# A nanobody against a Bacillus ArsR/SmtB family transcription factor

Target, an ArsR/SmtB family transcription factor from Bacillus: MDELKKEAALLRVLAHPVRLRLLHVLIQSRQCTVTELFHILEVPKSTISQHLTILKSLDVVCSRRKGAEKLYQVHNKTVNRIIQILL

Starting nanobody, numbered sequentially along the chain: QVQLVESGGGSVQAGGSLRLSCAASGNTRILNAFGWFRQAPGKEREGVAALIKVTNYKYYADSVKGRFTVSLDNAKNTVYLQMNSLKPEDTALYYCAAASRWSFDELLDVEGYDYWGQGTQVTVSA

Folding the sequences together gives this model.
Amino acid sequence: MDELKKEAALLRVLAHPVRLRLLHVLIQSRQCTVTELFHILEVPKSTISQHLTILKSLDVVCSRRKGAEKLYQVHNKTVNRIIQILL
Amino acid sequence: QVQLVESGGGSVQAGGSLRLSCAASGNTRILNAFGWFRQAPGKEREGVAALIKVTNYKYYADSVKGRFTVSLDNAKNTVYLQMNSLKPEDTALYYCAAASRWSFDELLDVEGYDYWGQGTQVTVSA
């Protein structure tokens, strides 16, 4: 059975330095927009947006609209714990 | 659990400099953002400078940009505020604040912080 397929997918999505940097900031914040992440990380907005789309597709992060912008936060409790262990 | 103790306040003439320190003790591992606030007599407490620990991101009120610098010595759990080119309007009681979780839009807001020091007085004479 594919009972570990979801867990393996989560580990694969974490195996990227930009996604790890995004998650490291997000778990310590209450919420962030792409613009705020751009200021904090100095990574291009298009790159941030692409990686957040990947993370959202696996329910690692969630978003809600605030005016013209989206607010992101870490949704997955397992990912939260993994990132806290790694730093 | 977390204690913040400010020091380094005093009196200085306009154009002078002071360096404030904020020593954090207790469960400091949970602290992820730091702020400096000030309160002049008869006014609301206002944010002056903030620092996000994970990226060392620094944010300043417009009134102090280019004159004040916030920094963190992580080994000492001590946050500093270097205040240069001081003006009489900088006269206030200065507070250190810290938060376990931060919001970017609340970095200079009192509501964004969980822990507070008792303050250190800065007086700038003309």
């Amino acid at each position: 059975m594919d009972e570990l397929k979801k867990e393996a997918a989560l580990l694969r999505v974490l195996a990227h330095p930009v996604r790890l940097r995004l998650l490291h900031v997000l778990i310590q914040s209450r919420q962030c927009t792409v613009t705020e992440l751009f200021h904090i990380l100095e990574v291009p907005k298009s790159t941030i947006s692409q990686h957040l789309t990947i993370l959202k597709s696996l329910d690692v992060v969630c978003s809600r609209r605030k005016g013209a912008e989206k607010l992101y936060q870490v949704h997955n409790k397992t990912v939260n714990r993994i990132i806290q262990i790694l730093l | 659990q977390v204690q913040l103790v400010e020091s380094g306040g005093g009196s200085v003439q306009a154009g002078g400099s002071l360096r404030l320190s904020c020593a954090a003790s207790g469960n400091t591992r949970i602290l992820n953002a730091f702020g400096w606030f000030r309160q002049a007599p008869g006014k609301e407490r206002e944010g002056v400078a903030a620092l996000i620990k994970v990226t060392n991101y620094k944010y300043y009120a417009d009134s102090v940009k280019g004159r004040f610098t916030v920094s963190l010595d992580n080994a000492k759990n001590t946050v500093y505020l270097q205040m240069n080119s001081l003006k009489p309007e900088d006269t206030a009681l200065y507070y250190c604040a810290a938060a376990s979780r931060w919001s970017f839009d609340e970095l200079l807001d009192v509501e964004g912080y969980d822990y507070w020091g008792q303050g250190t007085q800065v007086t700038v004479s003309a």

All structures and binding outcomes here are computed predictions, with no affinity measurements behind them.

## CDR3 and the target's R30 loop

E106D came out behind the starting nanobody, the initial baseline, in the prediction. The shorter aspartate kept the CDR3 salt bridge to target R30, but binder S103 lost its hydrogen bond to that arginine, and binder I52 its packing on target I40. Holding the bridge with less reach may have shifted the neighboring contacts.

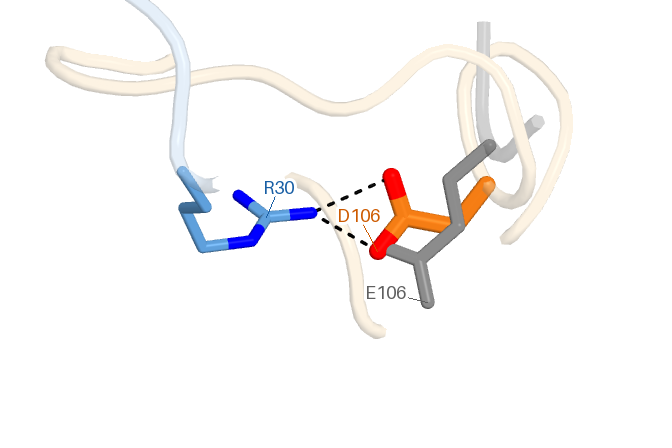
E106D beside target R30, with the old side chain in gray, the new one in orange and the target in blue. The close-ups each come from a single predicted structure, whose polar contacts are dashed; a bond that most other predictions lack is treated as absent in the text.

N32L+Y57G+S103K+D105Y scored far below the baseline. No reliable binding mode emerged, leaving only the old contacts as evidence. Binder N32 had rested on target Q28, and Y57 on target H39 and I40. The design also put lysine where S103 had hydrogen-bonded to target R30, and removed the acid that paired with target K66. Charge repulsion and lost packing were both plausible causes.

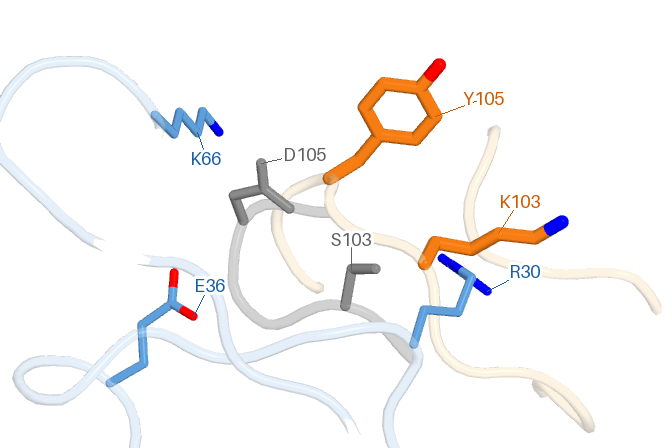
D105Y and S103K overlaid on the earlier pose, with target R30, E36 and K66.

V54S+R101L+S103R+D105G was predicted to weaken binding severely, and its placement on the target was uncertain. Binder V54 had packed on the target helix at H24 and Q28, while R101 had hydrogen-bonded to the backbone of target S29 and lain against R30. Leucine's side chain cannot donate a hydrogen bond, and arginine at 103 would bring like charges together, though no substitution could be singled out.

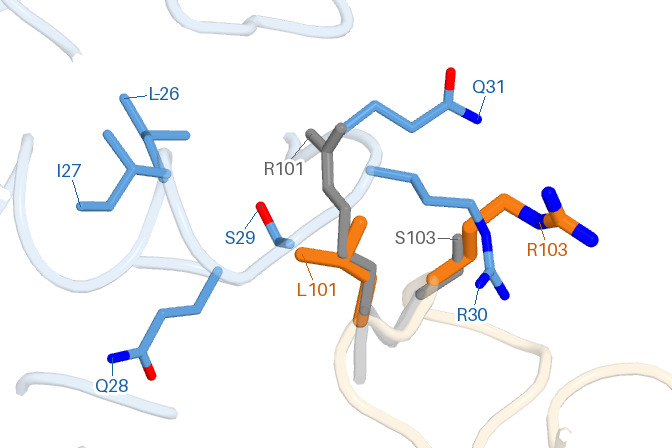
R101L and S103R superimposed on the earlier pose, beside target residues L26 to Q31.

With Y57F+W102L+F104Y+E106Q, the design fell far behind in the prediction and had no dependable pose. In the baseline, binder W102 had packed on target V25, Q28, S29, C32 and I40, with backbone hydrogen bonds to Q28 and R30. Leucine could hardly cover as much surface as an indole ring, making W102L a natural suspect among the four substitutions.

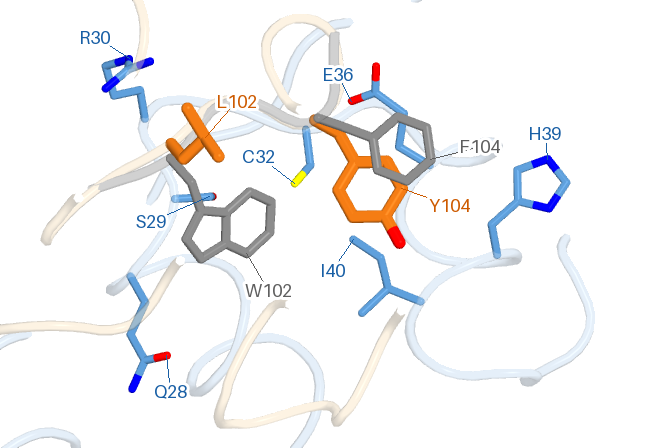
W102L and F104Y laid over the earlier pose, with target Q28 to R30, C32, E36, H39 and I40.

## CDR2 and CDR3 along the target helices

I52Y was computed to be strongly unfavorable. The CDR2 isoleucine had packed against target I40, a pairing of two aliphatic side chains, and with tyrosine the complex could not be modelled confidently. Either the ring's bulk or its polar hydroxyl might have suited the site poorly.

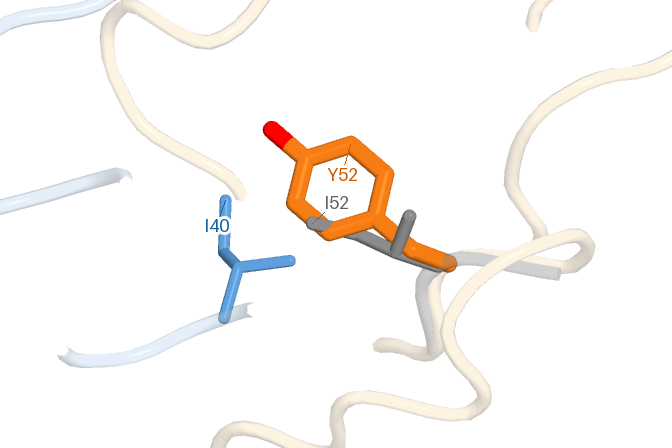
I52Y overlaid on the earlier pose next to target I40.

V54N+S100G+R101Q+F104L scored below the baseline. Binder N54 only grazed target H24, where valine had packed on H24 and Q28. L104 kept the phenylalanine's contacts with target E36 and I40 but missed H39. Q101 preserved the interactions with target S29 and R30 and added a hydrogen bond to the I27 backbone, while position 100 still just brushed Q28. Thinner packing on the helices probably outweighed the new bond.

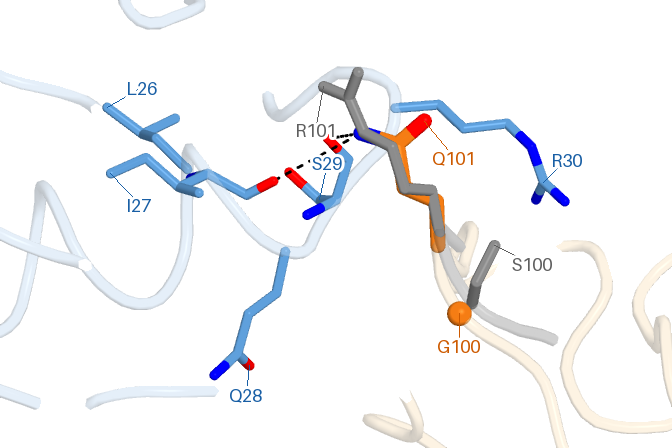
R101Q and S100G beside target residues L26 to R30.

I52F was predicted to impair binding greatly, and no trustworthy pose replaced the old contact with target I40. Phenylalanine lacks tyrosine's hydroxyl yet also fared badly, which suggested that an aromatic ring was too bulky or rigid here.

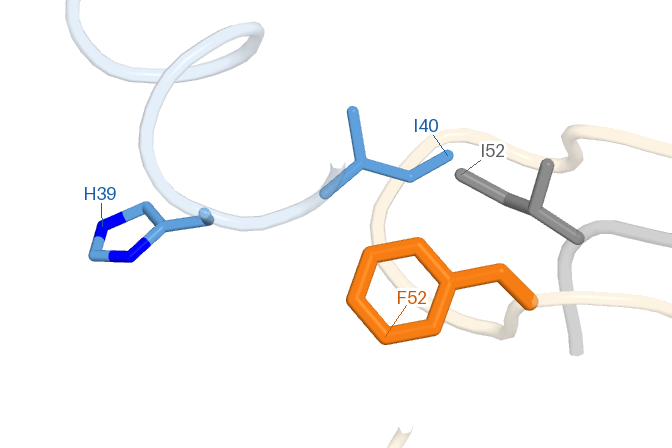
I52F with target H39 and I40.

Y57F+R101H+F104L+G112S came out behind in the prediction. Its binding mode was unresolved. Binder G112 had been only marginally in touch with target R30, so the likelier costs were histidine's shorter reach toward the S29 backbone and the loss of the ring at 104.

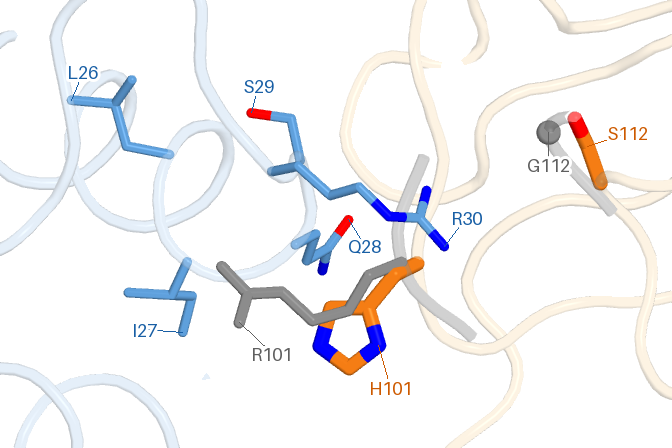
R101H and G112S near target residues L26 to R30.

## The polar edge at R30 and K66

A33V+S103T+D105S+G112K scored about level with the baseline. Binder T103 gave up the hydrogen bond to target R30, and S105 traded the K66 salt bridge for a faint contact with target E36. Neither V33 nor K112 touched the target steadily. Binder E106 lost its salt bridge and R101 its backbone hydrogen bond, both to R30, while binder N32 gained a hydrogen bond and R101 gained packing at target Q28.

These gains may have compensated, or the salt bridges may have been worth little, as often happens when water competes for exposed charges. The substitutions were not kept.

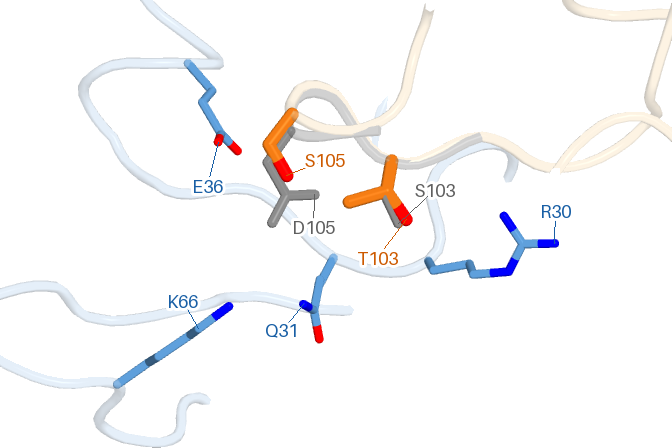
S103T and D105S with target R30, Q31, E36 and K66.

## The helix bearing E36, H39 and I40

Y57F left predicted binding essentially unchanged. Phenylalanine packed on target H39 and I40 just as tyrosine had, implying that the ring supplied the contact and the hydroxyl added little. The baseline retained Y57.

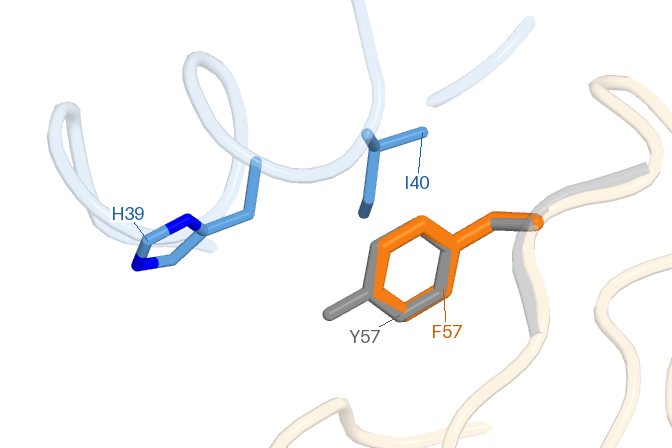
Y57F against target H39 and I40.

F104Y was predicted to strengthen binding and became the new baseline. This CDR3 ring packed on target E36, H39 and I40 both before and after, so the contacts did not explain the gain. A hydroxyl could suit the polar surroundings of glutamate and histidine, but no new hydrogen bond appeared. The same substitution had been in the poorly scoring design with W102L, showing how a combination can hide a useful change.

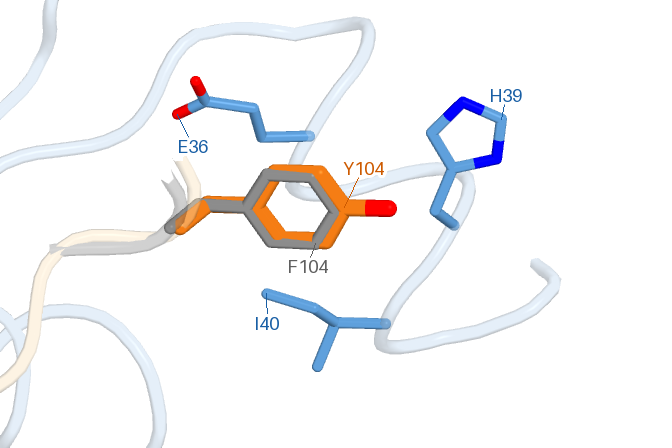
F104Y against target E36, H39 and I40.

## The S29 loop and the flanking helices

R101S scored far below the F104Y baseline and left the pose in doubt. Arginine had hydrogen-bonded to the backbone of target S29 and packed along R30. Serine was probably too short to do either, whereas the longer glutamine had retained both contacts earlier.

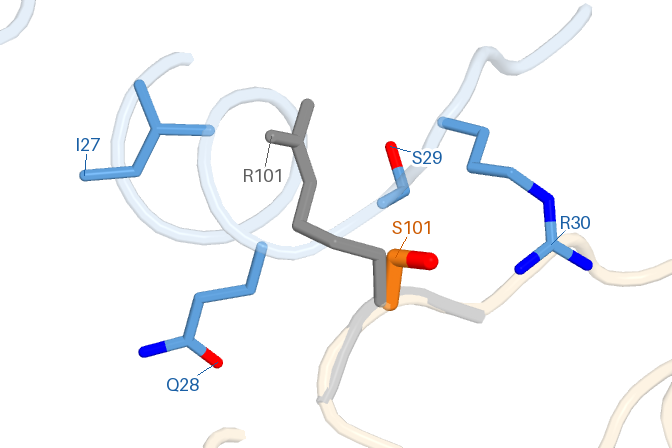
R101S superimposed on the earlier pose, with target I27, Q28, S29 and R30.

The prediction put V54T+S103P+Y104F+G112H far behind, without a convincing complex. The design reversed the favorable change at 104 and added a polar group at binder position 54, where valine had been packing on target H24, V25 and Q28. Proline also removed the S103 hydroxyl that bonded to target R30 and may have distorted CDR3 next to W102.

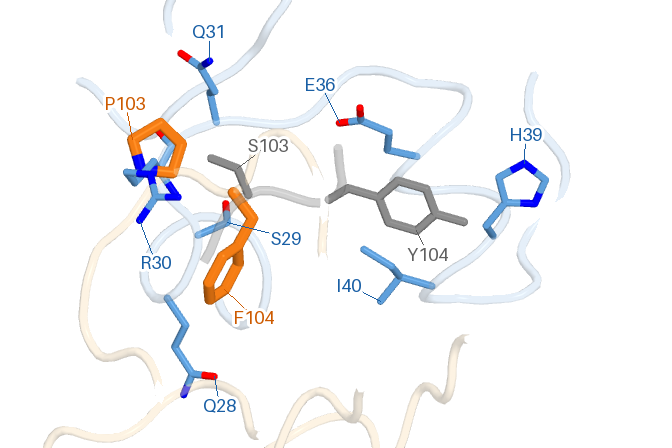
Y104F and S103P laid over the earlier pose, with target Q28 to Q31, E36, H39 and I40.

Y57R+S100P+S103T+Y104L was computed to be highly unfavorable. No reliable pose was found. Both binder rings that had covered target H39 and I40 were gone, and proline at 100 may have constrained CDR3. S103T had already appeared in a neutral design, making it a less likely cause.

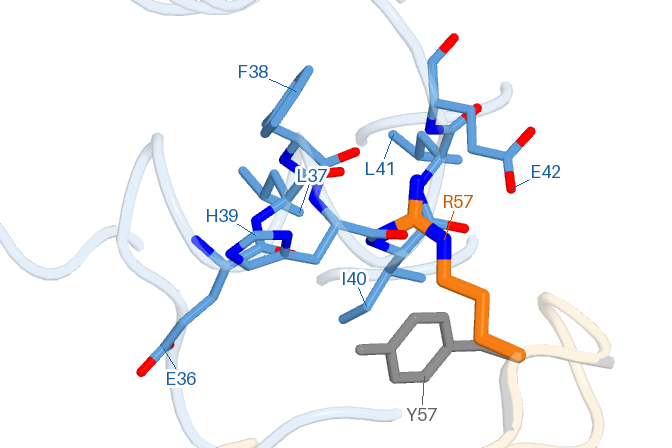
Y57R overlaid on the earlier pose beside target residues E36 to E42.

T55W+R101Y+W102S+Y104K was predicted to weaken binding sharply, with no well-defined placement. It replaced the CDR3 side chains that had held the target's S29 loop and the E36 helix, and put a bulky indole where binder T55 had packed on target I40. With so much altered, the causes could not be separated.

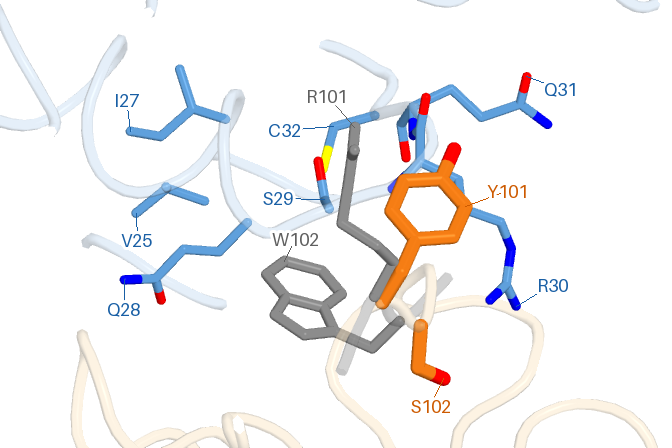
W102S and R101Y on the earlier pose, with target V25 and I27 to C32.

N32G+V54H+T55Y+S103D also scored far below the baseline. Binder Y55 reached widely, hydrogen-bonding to target H24 and packing on H24, V25, I40 and L41. However, binder H54 packed only on H24, G32 scarcely met target Q28, and D103 merely skimmed target R30 and Q31. Binder R101's backbone hydrogen bond and E106's salt bridge to R30 both disappeared. The new CDR2 contacts may have come at the expense of the fit around Q28 and R30.

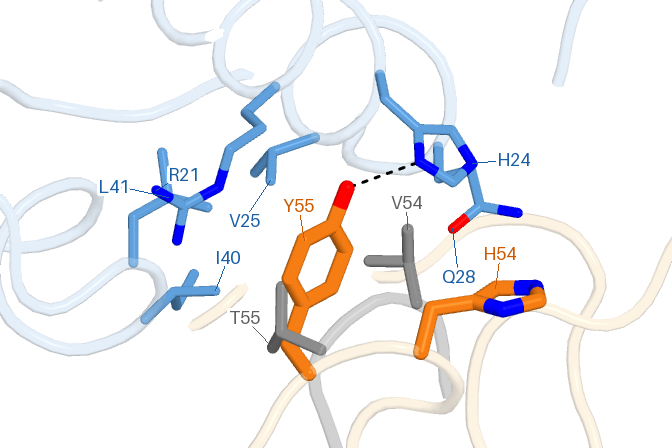
T55Y and V54H with target R21, H24, V25, Q28, I40 and L41.

## CDR1, CDR2 and the interface rim

A33V made no appreciable difference to predicted binding and was not adopted. Neither side chain at this CDR1 position contacted the target consistently. Binder R101 lost its backbone hydrogen bond to target R30, suggesting that this bond was dispensable.

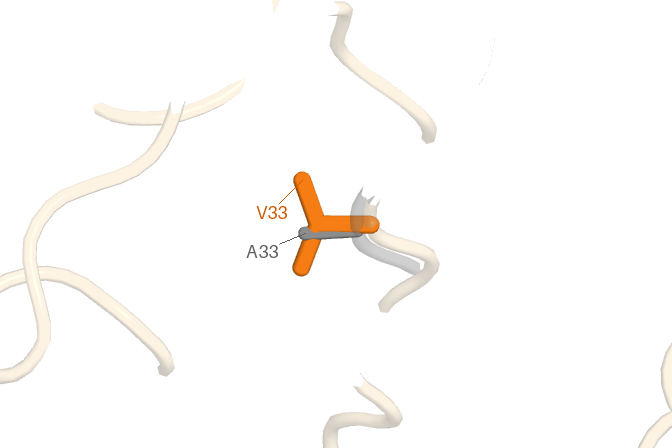
A33V, with no target residue near enough to be drawn.

I52L+K53R+Y57F+E106K came out ahead in the prediction and became the baseline. Binder L52 kept the packing on target I40, consistent with a preference for aliphatic side chains, and F57 stayed against target H39 and I40. Position 53 remained without steady contact. K106 had none either, so the salt bridge to target R30 was gone, as was binder R101's backbone hydrogen bond to it.

The contacts offered no clear reason for the gain. Y57F alone had been neutral and the other substitutions were never isolated, so the credit belonged to the combination.

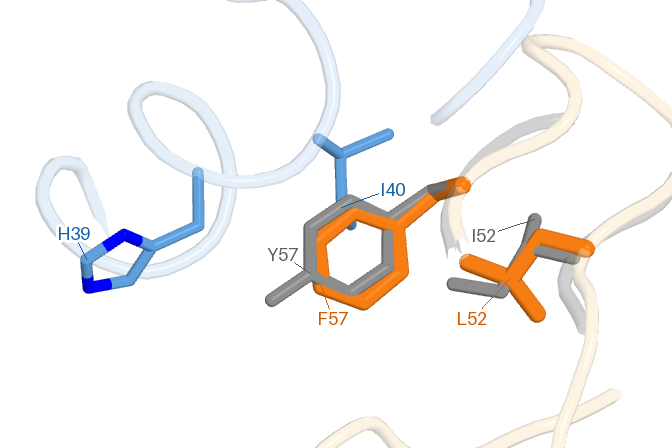
Y57F and I52L against target H39 and I40.

## The whole interface

The best design carried I52L+K53R+Y57F+F104Y+E106K. It scored far above the starting nanobody, and its interface was predicted with moderate confidence.

Final sequence: QVQLVESGGGSVQAGGSLRLSCAASGNTRILNAFGWFRQAPGKEREGVAALLRVTNFKYYADSVKGRFTVSLDNAKNTVYLQMNSLKPEDTALYYCAAASRWSYDKLLDVEGYDYWGQGTQVTVSA

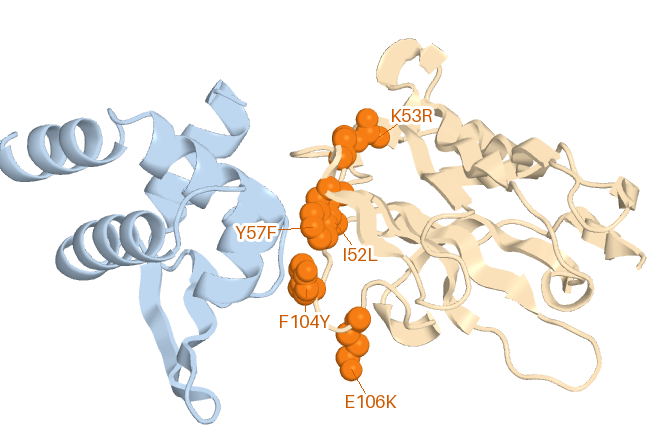
The final complex, with the target in pale blue, the binder in pale orange and side chains that differ from the start as orange spheres.

The predictions favored a binder that surrounded target I40 with closely fitting side chains while holding the target's Q28 to R30 segment. In CDR3, binder W102 bridged those regions, although it was never substituted alone. Position 101 appeared to need a long hydrogen-bond donor able to reach the target's S29 backbone, and arginine was the residue retained. At 104, tyrosine was preferred to phenylalanine against target E36, H39 and I40.

In CDR2, the predictions favored leucine or isoleucine at 52 and accepted either phenylalanine or tyrosine at 57. The best design also kept compact V54 against target H24, V25 and Q28, and T55 packing on target I40 and hydrogen-bonding to its backbone. Binder N32 remained against target Q28.

Salt bridges seemed less important: binder D105 still paired with target K66, but a design without that pair scored about the same, and the best design had no bridge to R30. The clearest things to avoid were aromatic rings at 52, serine at 101 and aspartate at 106. On the weaker evidence of combined substitutions, the predictions also disfavored shrinking W102, removing the ring at 57 or 104, making 54 polar and introducing proline into CDR3.